Scientist: The target is a DUF3297 family protein from Rheinheimera, possibly just one domain of it, and the binder is an antibody Fv.

Target sequence: MNDTTARPELPDRLSVQPRSPFYNAAVFEFDIGIRLNGKERFDVEEYCISEGWVKVPAGKAVDRRGQPLLMTMKGTVEAYYR

Starting design: VH: QVQLTESGPGLVAPSQSLSITCTVSGFGFYGLSSHWVRQPPGKGLEWLVVIKLSGSTHYNSALKSRLSISKDNSKSQVFLKMNSLQTDDTAMYYCARGRTLEYWGQGTTLTVSS VL: DIELTQSPATLSVTPGDSVSLSCRASQSVGSYLHWYQQKSHESPRLLIKYASTLESGIPSRFSGSGSGTDFTLSINSVETEDFGMYFCQQNNQYPWTFGGGTKLEIK

Folding the sequences together gives this model.
């Protein structure tokens, strides 16, 4: 059984949090890569290409639901399917 | 920077269940699928199961009735459960991440013996 | 299931030799064939993805070729750290499968 489903176009903004309005289950059938200023990152929880930022965990701190507290890093964002 | 650490029971009796945990250190990005792969002593590698970011799964059909995979994204953990263990389930169990298995943990040994 | 057959089972060489390892698939896997190295008491390490793409951080003496059913991993001028097991793996269809491995050992 092949994993060859047509890949949707990656959105301008995407979040890994299932409760976010920017979550996209169809995209998350595939592995996603993110670069910030040309450098690969493996800690991105949300990105926005047009606004030029990513959100990453701010250390080990968590909110009241146990989700990581996030900090925003600005730069040129590229998203791609791996 | 991404590191994977497996932890499990080490030794179990036949007919019992295996539960092992893969922990991703450093709040790893959840843009990669997670896999379990095993290797019996002195033998080759056998792919067991994948869980994708969406939560969808595929199981090795030879083992599907005995396997269960799940994850807890808030703890950066992936779990494998295997029921009805037999002596030939003795192996090193690895978690791996990515569609081309780019990242591997150190593995955890399971011995199934009376 | 797609069976991957690796040959030879064992390859004894002197450092500096150039070698080729074969992987044959029981049916076409396109370019969805990957190569891993496993040294004694270590986890597997990805070398080549999609038949011919060198993984970042892997020395250029490693290369891969092939498509469909016949694949080759080549090591130009084997170094002492290259001795160990080499596995091919396909992800063209489920279940994903590995070859039985080739042991590269010092002569």
């Amino acid at each position: 059984m092949n994993d060859t489903t047509a890949r949707p176009e990656l959105p301008d903004r995407l979040s890994v949090q299932p409760r976010s309005p920017f979550y996209n289950a169809a995209v998350f059938e595939f592995d996603i890569g993110i670069r910030l200023n040309g450098k690969e990152r493996f800690d991105v929880e949300e990105y926005c290409i047009s606004e030029g930022w990513v959100k990453v965990p701010a250390g080990k701190a968590v909110d009241r639901r146990g989700q990581p507290l996030l900090m925003t890093m600005k730069g040129t964002v590229e998203a791609y399917y791996r | 920077q991404v590191q994977l650490t497996e932890s499990g029971p080490g030794l179990v009796a036949p007919s019992q269940s295996l539960s092992i945990t893969c922990t991703v250190s450093g709040f790893g990005f959840y843009g990669l699928s997670s896999h379990w792969v095993r290797q019996p002593p002195g033998k080759g590698l056998e792919w067991l199961v994948v869980i994708k970011l969406s939560g969808s799964t595929h199981y090795n059909s030879a083992l599907k009735s005995r396997l269960s995979i799940s994850k807890d994204n808030s703890k950066s953990q992936v779990f494998l459960k295997m029921n009805s263990l037999q002596t030939d389930d003795t192996a090193m169990y690895y978690c791996a991440r990515g569609r081309t298995l780019e990242y591997w943990g150190q593995g955890t040994t399971l011995t199934v013996s009376s | 299931d797609i069976e991957l057959t690796q040959s030879p089972a064992t390859l004894s060489v002197t450092p500096g030799d150039s070698v080729s390892l074969s992987c044959r698939a029981s049916q076409s896997v396109g370019s969805y064939l990957h190569w891993y190295q496993q040294k004694s008491h270590e986890s597997p390490r990805l070398l080549i993805k999609y038949a011919s793409t060198l993984e970042s951080g892997i020395p250029s003496r490693f290369s891969g070729s092939g498509s469909g059913t016949d694949f080759t991993l080549s090591i130009n001028s084997v170094e002492t750290e290259d001795f160990g097991m080499y596995f091919c793996q396909q992800n063209n269809q489920y279940p994903w499968t590995f070859g039985g491995g080739t042991k590269l050992e010092i002569k």

Where does the antibody sit?

Colleague: Mainly against target F28 to I32, F42 and E45, reaching both ends of the target chain too. HC and LC mark the antibody's heavy and light chains, each numbered sequentially; unprefixed residues are the target's. All structures and outcomes here are computed, and none is measured.

Scientist: Take L to A at HC position 32, where leucine rests against R82.

Colleague: That scores below the starting design, our incumbent. Alanine only grazes D31, and although LC Y94 gains a hydrogen bond to D3, the methyl group is probably too short to replace leucine's packing.

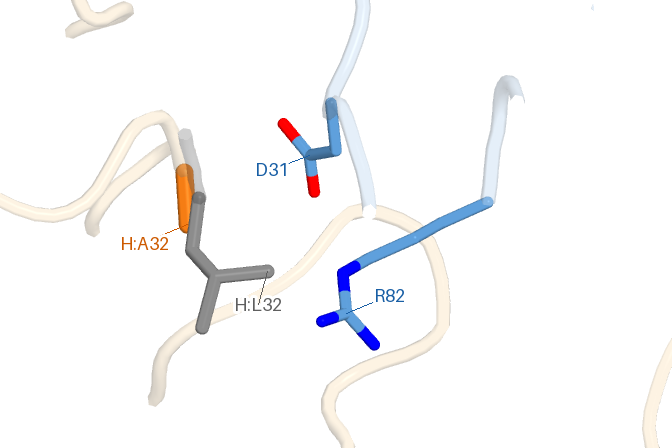
L to A at HC position 32 near D31 and R82, with the old side chain gray, the new one orange and target residues blue. Only one of the repeated predictions is pictured each time, with dashes for its possible hydrogen bonds; some don't hold up in repeat predictions, and the text doesn't count them.

Scientist: What about Y to S at HC position 30? The tyrosine lies against E45.

Colleague: Predicted binding is weaker. Serine hydrogen-bonds to E45 and LC Y32 picks up T4, but these apparently cannot replace the ring's broad surface.

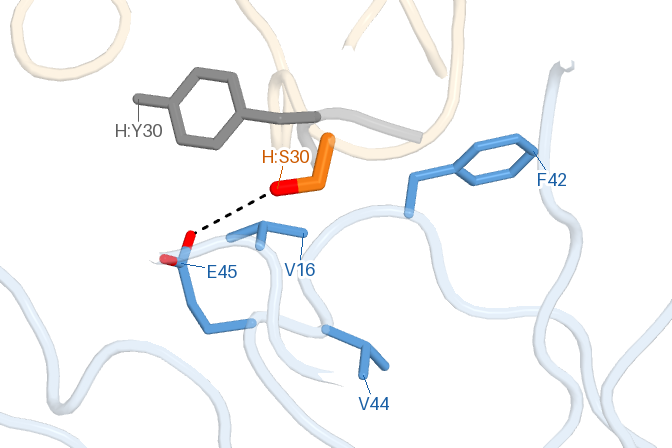
Y to S at HC position 30, with V16, F42, V44 and E45.

Scientist: Suppose HC takes L to M at position 32 and K to L at 52. The leucine contacts R82; the lysine forms salt bridges with D3 and E29.

Colleague: The predicted loss is large. Methionine covers D31 and R82, while the new leucine touches E29 without pairing with its charge. Losing the salt bridges is the likelier cause, though the changes come together.

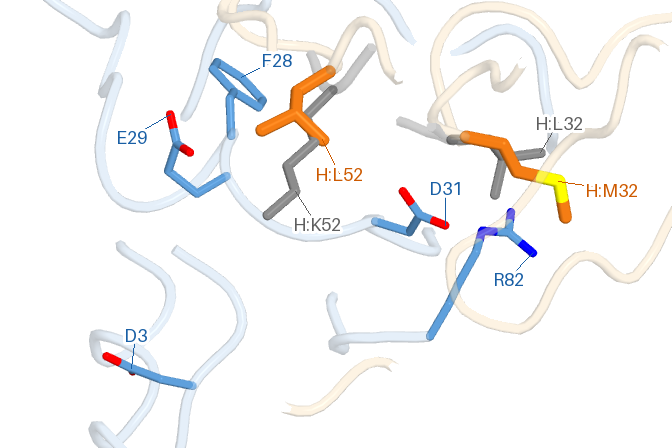
K to L at HC position 52 and L to M at 32, with D3, E29, D31 and R82.

Scientist: Now combine K to R at HC position 52, L to A at HC 53, R to K at HC 99 and Q to R at LC 93. The old residues meet D3 and E29, F28, D31, and N2, respectively.

Colleague: This variant scores below the incumbent. HC R52 pairs with E29 but not D3, HC A53 still touches F28, and LC R93 moves to M1. HC K99 keeps the backbone bond to D31 but sits near the positive R7. Weaker charge matching may contribute, but no change is isolated.

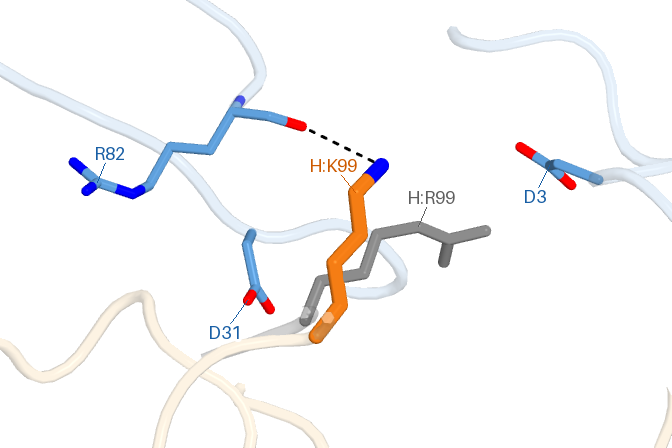
R to K at HC position 99, with D3, D31 and R82.

Scientist: HC F27 only brushes F42 and D43. What does F to K at position 27 do?

Colleague: Predicted binding is essentially unchanged, so phenylalanine stays. Lysine brushes the same residues, suggesting that this position contributes little in this pose.

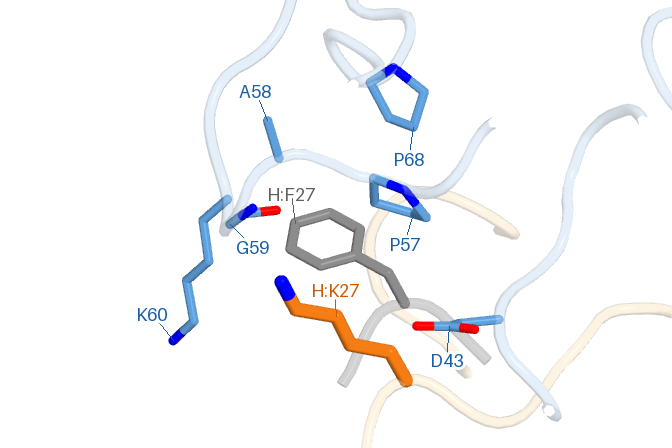
F to K at HC position 27, with D43, P57 and K60.

Scientist: And F to L at that lightly engaged HC position 27, with Y to R at LC 94, where tyrosine leans on D3?

Colleague: Predicted binding is reduced. Yet leucine packs against F42, HC G28 gains a backbone bond to F42, and arginine forms a salt bridge with D3. These favorable-looking contacts don't explain the loss.

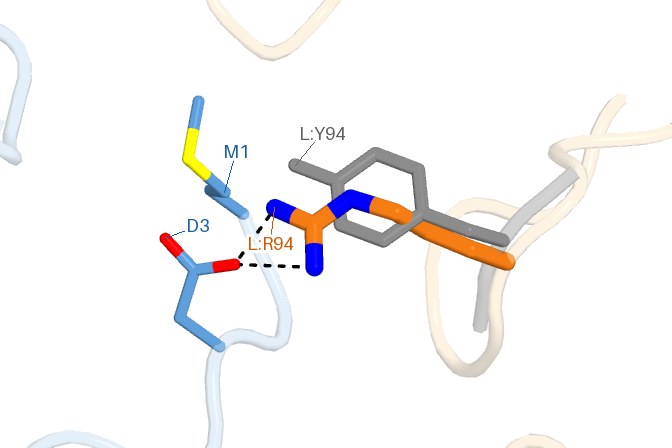
Y to R at LC position 94, with M1 and D3.

Scientist: Consider these in HC: F to E at position 27, Y to R at 30, S to W at 54 and R to K at 99. The originals graze F42 and D43, contact E45, hydrogen-bond to F28 and E29, and bond to D31, respectively.

Colleague: It scores far below the incumbent, and no reliable binding arrangement emerges. Tryptophan might crowd the space where serine fits against F28, but any of the changes could contribute.

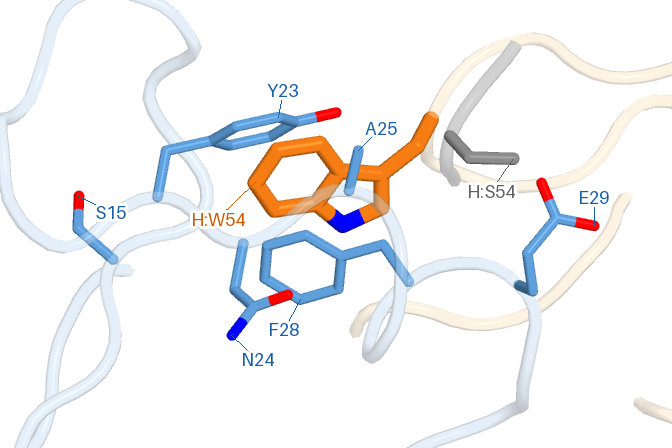
S to W at HC position 54, overlaid on the earlier design's pose, with Y23, A25, F28 and E29.

Scientist: How about G to Q at HC position 28, where glycine hardly reaches F42?

Colleague: That brings a predicted gain and becomes the incumbent. Glutamine reaches P57, and HC R99 now packs against D31. The side chain plausibly covers surface that glycine leaves unused.

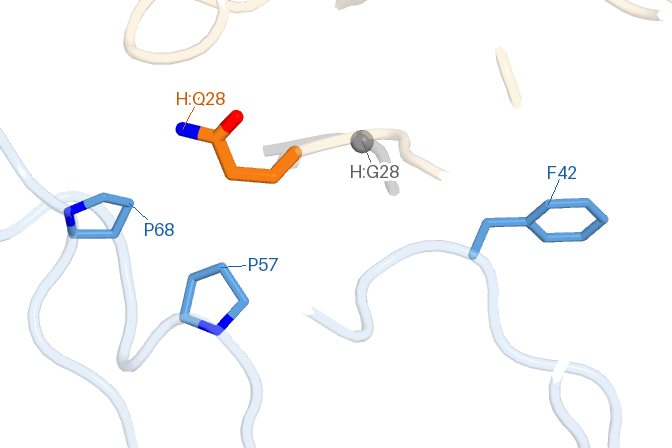
G to Q at HC position 28, with F42, P57 and P68.

Scientist: Add F to I at HC position 29, Y to I at HC 30, Y to F at HC 103 and Q to N at LC 93. In this incumbent, HC F29 contacts F42, while HC Y30 spans V16 and D43 to E45, hydrogen-bonding to E45 and the F42 backbone. HC Y103 skims F42, and LC Q93 skims M1 and N2.

Colleague: Predicted binding is stronger, and all four carry forward. HC I30 gives up the E45 hydrogen bond but keeps the other contacts and adds P57. HC F103 and HC F27 settle against F42, while HC I29 and LC N93 make only glancing contact. Better nonpolar packing is a reasonable inference, without credit to any single change.

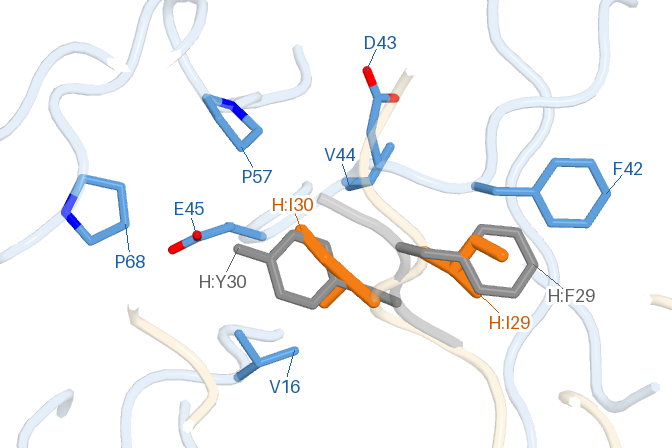
Y to I at HC position 30 and F to I at 29, with V16, F42, V44, E45 and P57.

Scientist: HC L53 sits against F28. What happens with L to F at position 53?

Colleague: It scores about level, and leucine stays. The ring adds V16, but HC I30 loses P57, HC L32 loses R82, and HC R99 loses a salt bridge to D3. These may cancel out.

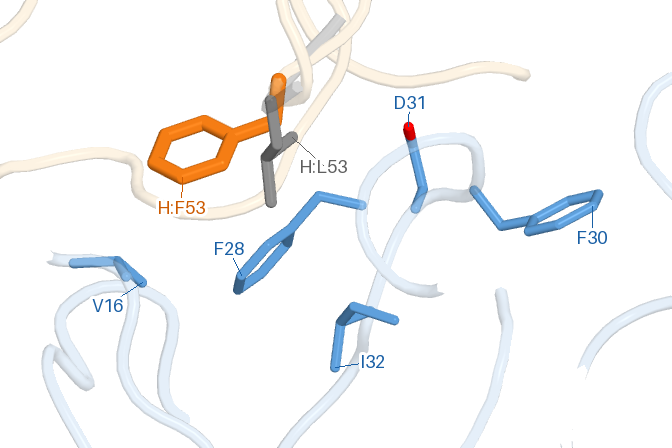
L to F at HC position 53, with V16, F28 and F30.

Scientist: Take G to I at HC position 31 with S to D at HC 56. Glycine bonds backbone to backbone with I32, and serine hydrogen-bonds to E29.

Colleague: Predicted binding hardly moves, so neither is kept. Isoleucine nestles against I32, I34 and F42, its backbone now bonding to F42. Aspartate puts negative charge beside E29, however, and HC R99 loses D3. Repulsion could be masking useful packing.

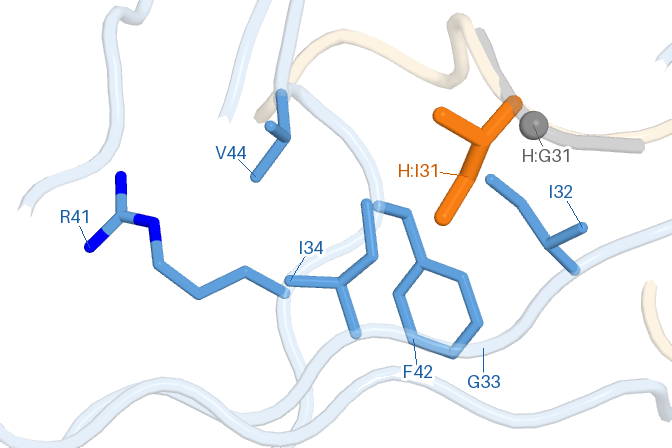
G to I at HC position 31, with I32, I34 and F42.

Scientist: And E to Q at HC position 102, where glutamate just grazes R82?

Colleague: There is no clear predicted gain or loss, and glutamate remains. Glutamine contacts F42, perhaps trading a weak charge attraction for similarly modest packing.

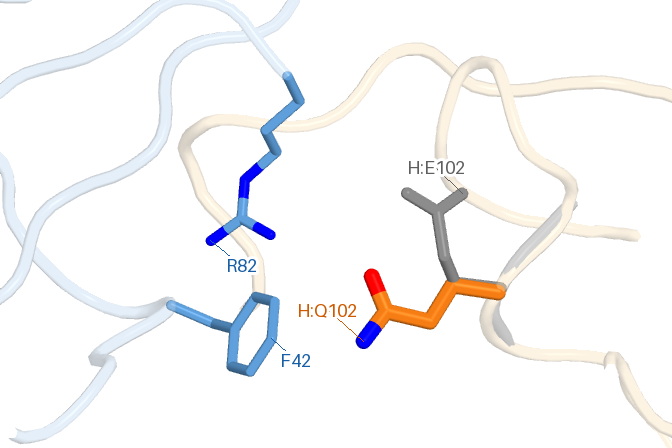
E to Q at HC position 102, with F42 and R82.

Scientist: What of G to T at HC position 31 with Y to F at LC 50? Glycine has its backbone bond to I32, and tyrosine hydrogen-bonds to the R82 backbone.

Colleague: This variant scores above the incumbent and replaces it. Threonine packs against I32 and bonds to the backbones of I32 and F42 through both its own backbone and its hydroxyl. HC L53 gains a backbone bond to F28, while LC F50 has no stable contact. Threonine's ability to both pack and hydrogen-bond seems the likelier explanation, though it is never tested alone.

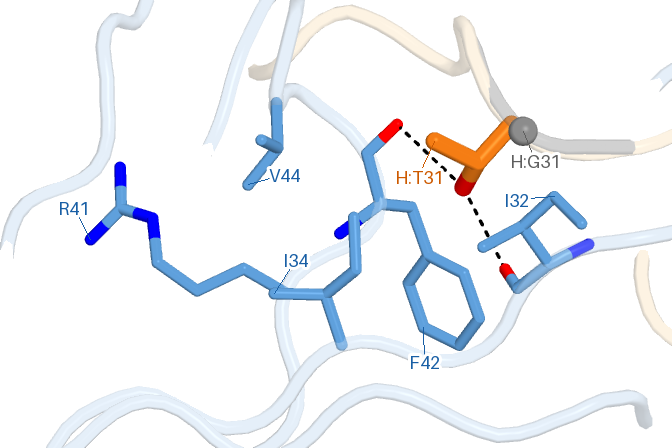
G to T at HC position 31, with I32, I34 and F42.

Scientist: LC N92 rests on target N2. How does N to H at position 92 fare?

Colleague: Predicted binding is about the same, leaving asparagine in place. Histidine only brushes M1 and N2, so close packing here may matter little.

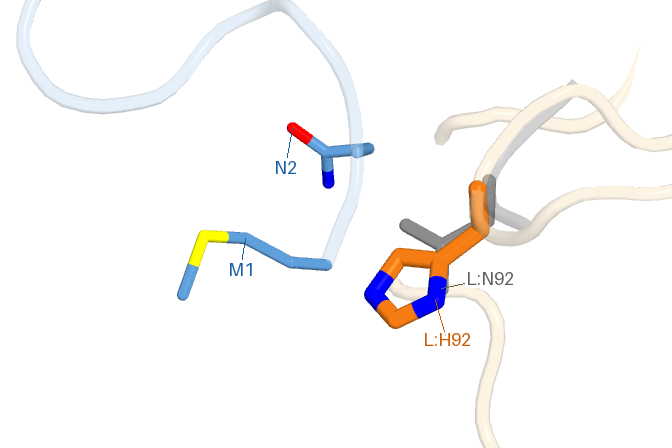
N to H at LC position 92, with M1 and N2.

Scientist: What about I to L at HC position 29, where isoleucine is scarcely in contact with F42?

Colleague: The two score alike, and the incumbent stands. Leucine packs against F42, but HC F27 loses that contact and HC I30 loses V44. The loop seems simply to redistribute its packing.

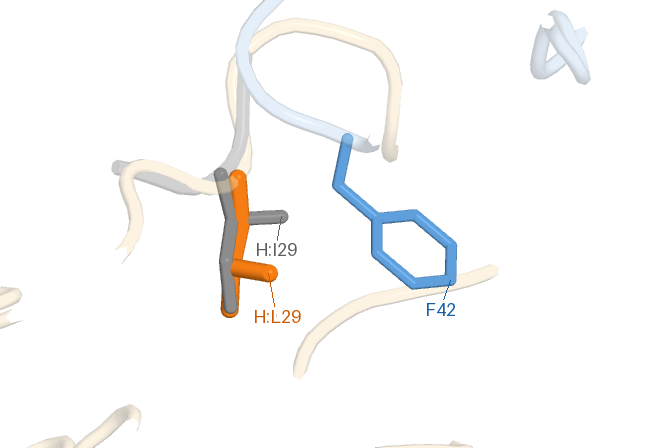
I to L at HC position 29, with F42.

Scientist: Suppose HC takes L to R at position 32 and S to L at 33. Leucine now contacts D31, F42 and R82, while serine hydrogen-bonds to D31 through backbone and side chain.

Colleague: Predicted binding is much weaker. HC R32 makes only a backbone bond to D31, and HC L33 touches D31 without hydrogen bonding. HC I30 and HC T31 lose some packing too. Placing a nonpolar group against aspartate and a charge where leucine packed probably unsettles the loop.

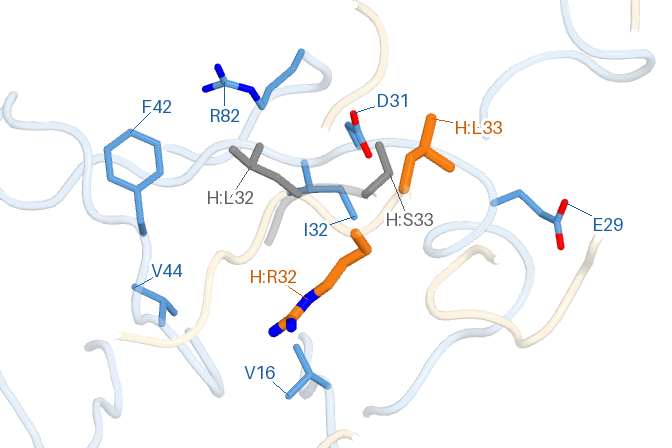
L to R at HC position 32 and S to L at 33, with D31, I32, F42 and R82.

Scientist: Consider I to K at HC position 30, R to S at HC 99, N to Y at LC 91 and N to W at LC 92. Isoleucine covers V16, D43 to E45 and P57; arginine bonds to D31 and R82, near R7. LC N91 has no consistent contact, and LC N92 touches N2.

Colleague: The result is a predicted loss. Lysine gains a salt bridge to E45 but abandons V16, V44 and P57. Serine keeps the D31 bond and loses R82. LC Y91 grazes N2, and LC W92 packs and backbone-bonds there. Lost nonpolar packing may outweigh these additions, though the changes cannot be separated.

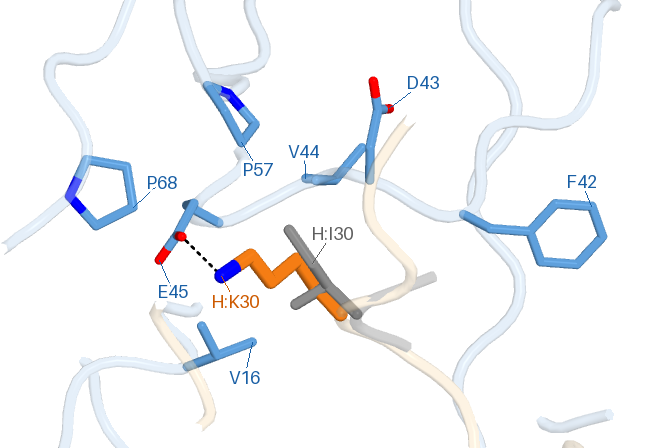
I to K at HC position 30, with V16, V44, E45 and P57.

Scientist: Which design comes out best overall?

Colleague: The incumbent carrying HC Q28, I29, I30, T31 and F103, with LC F50 and N93. It scores far above the start, with a confidently predicted interface.

Final design: VH: QVQLTESGPGLVAPSQSLSITCTVSGFQIITLSSHWVRQPPGKGLEWLVVIKLSGSTHYNSALKSRLSISKDNSKSQVFLKMNSLQTDDTAMYYCARGRTLEFWGQGTTLTVSS VL: DIELTQSPATLSVTPGDSVSLSCRASQSVGSYLHWYQQKSHESPRLLIKFASTLESGIPSRFSGSGSGTDFTLSINSVETEDFGMYFCQQNNNYPWTFGGGTKLEIK

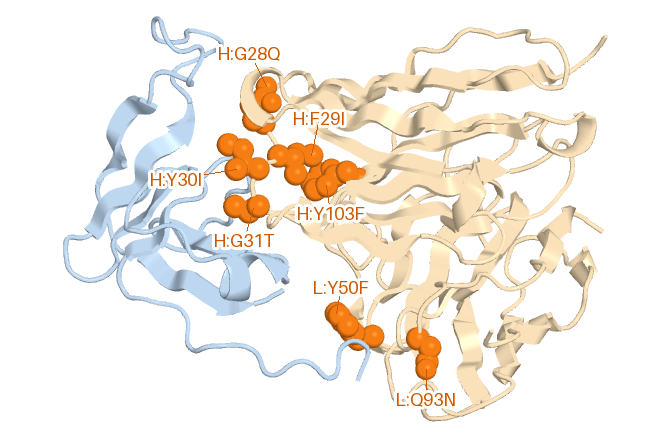
The whole final complex, with the target pale blue, the binder pale orange and side chains that differ from the start as orange spheres.

Scientist: So what does this target want from a binder?

Colleague: The predictions favor an interface built around the first HC binding loop. That means a sizable hydrophobic residue at HC 30 covering V16, V44 and P57, threonine at HC 31 linking the I32 and F42 backbones, leucine at HC 32 against F42 and R82, and serine at HC 33 bonding to D31. Glutamine at HC 28 is the only gain shown by a lone change; most other preferences are inferred from combinations.

Around that loop, they favor HC K52 and the small hydroxyls of HC S54 and S56 facing E29, a hydrophobic HC 53 on F28, HC R99 bonding to D31 and R82, and HC F103 on F42. HC 27, HC 29, HC 102 and LC 92 tolerate the single changes tried.

The predictions argue against very small side chains at HC 30 or 32, and more tentatively against positive charge there, nonpolar replacements at HC 33 or 52, and bulk at HC 54. An added salt bridge does not guarantee stronger predicted binding, particularly when it costs packing.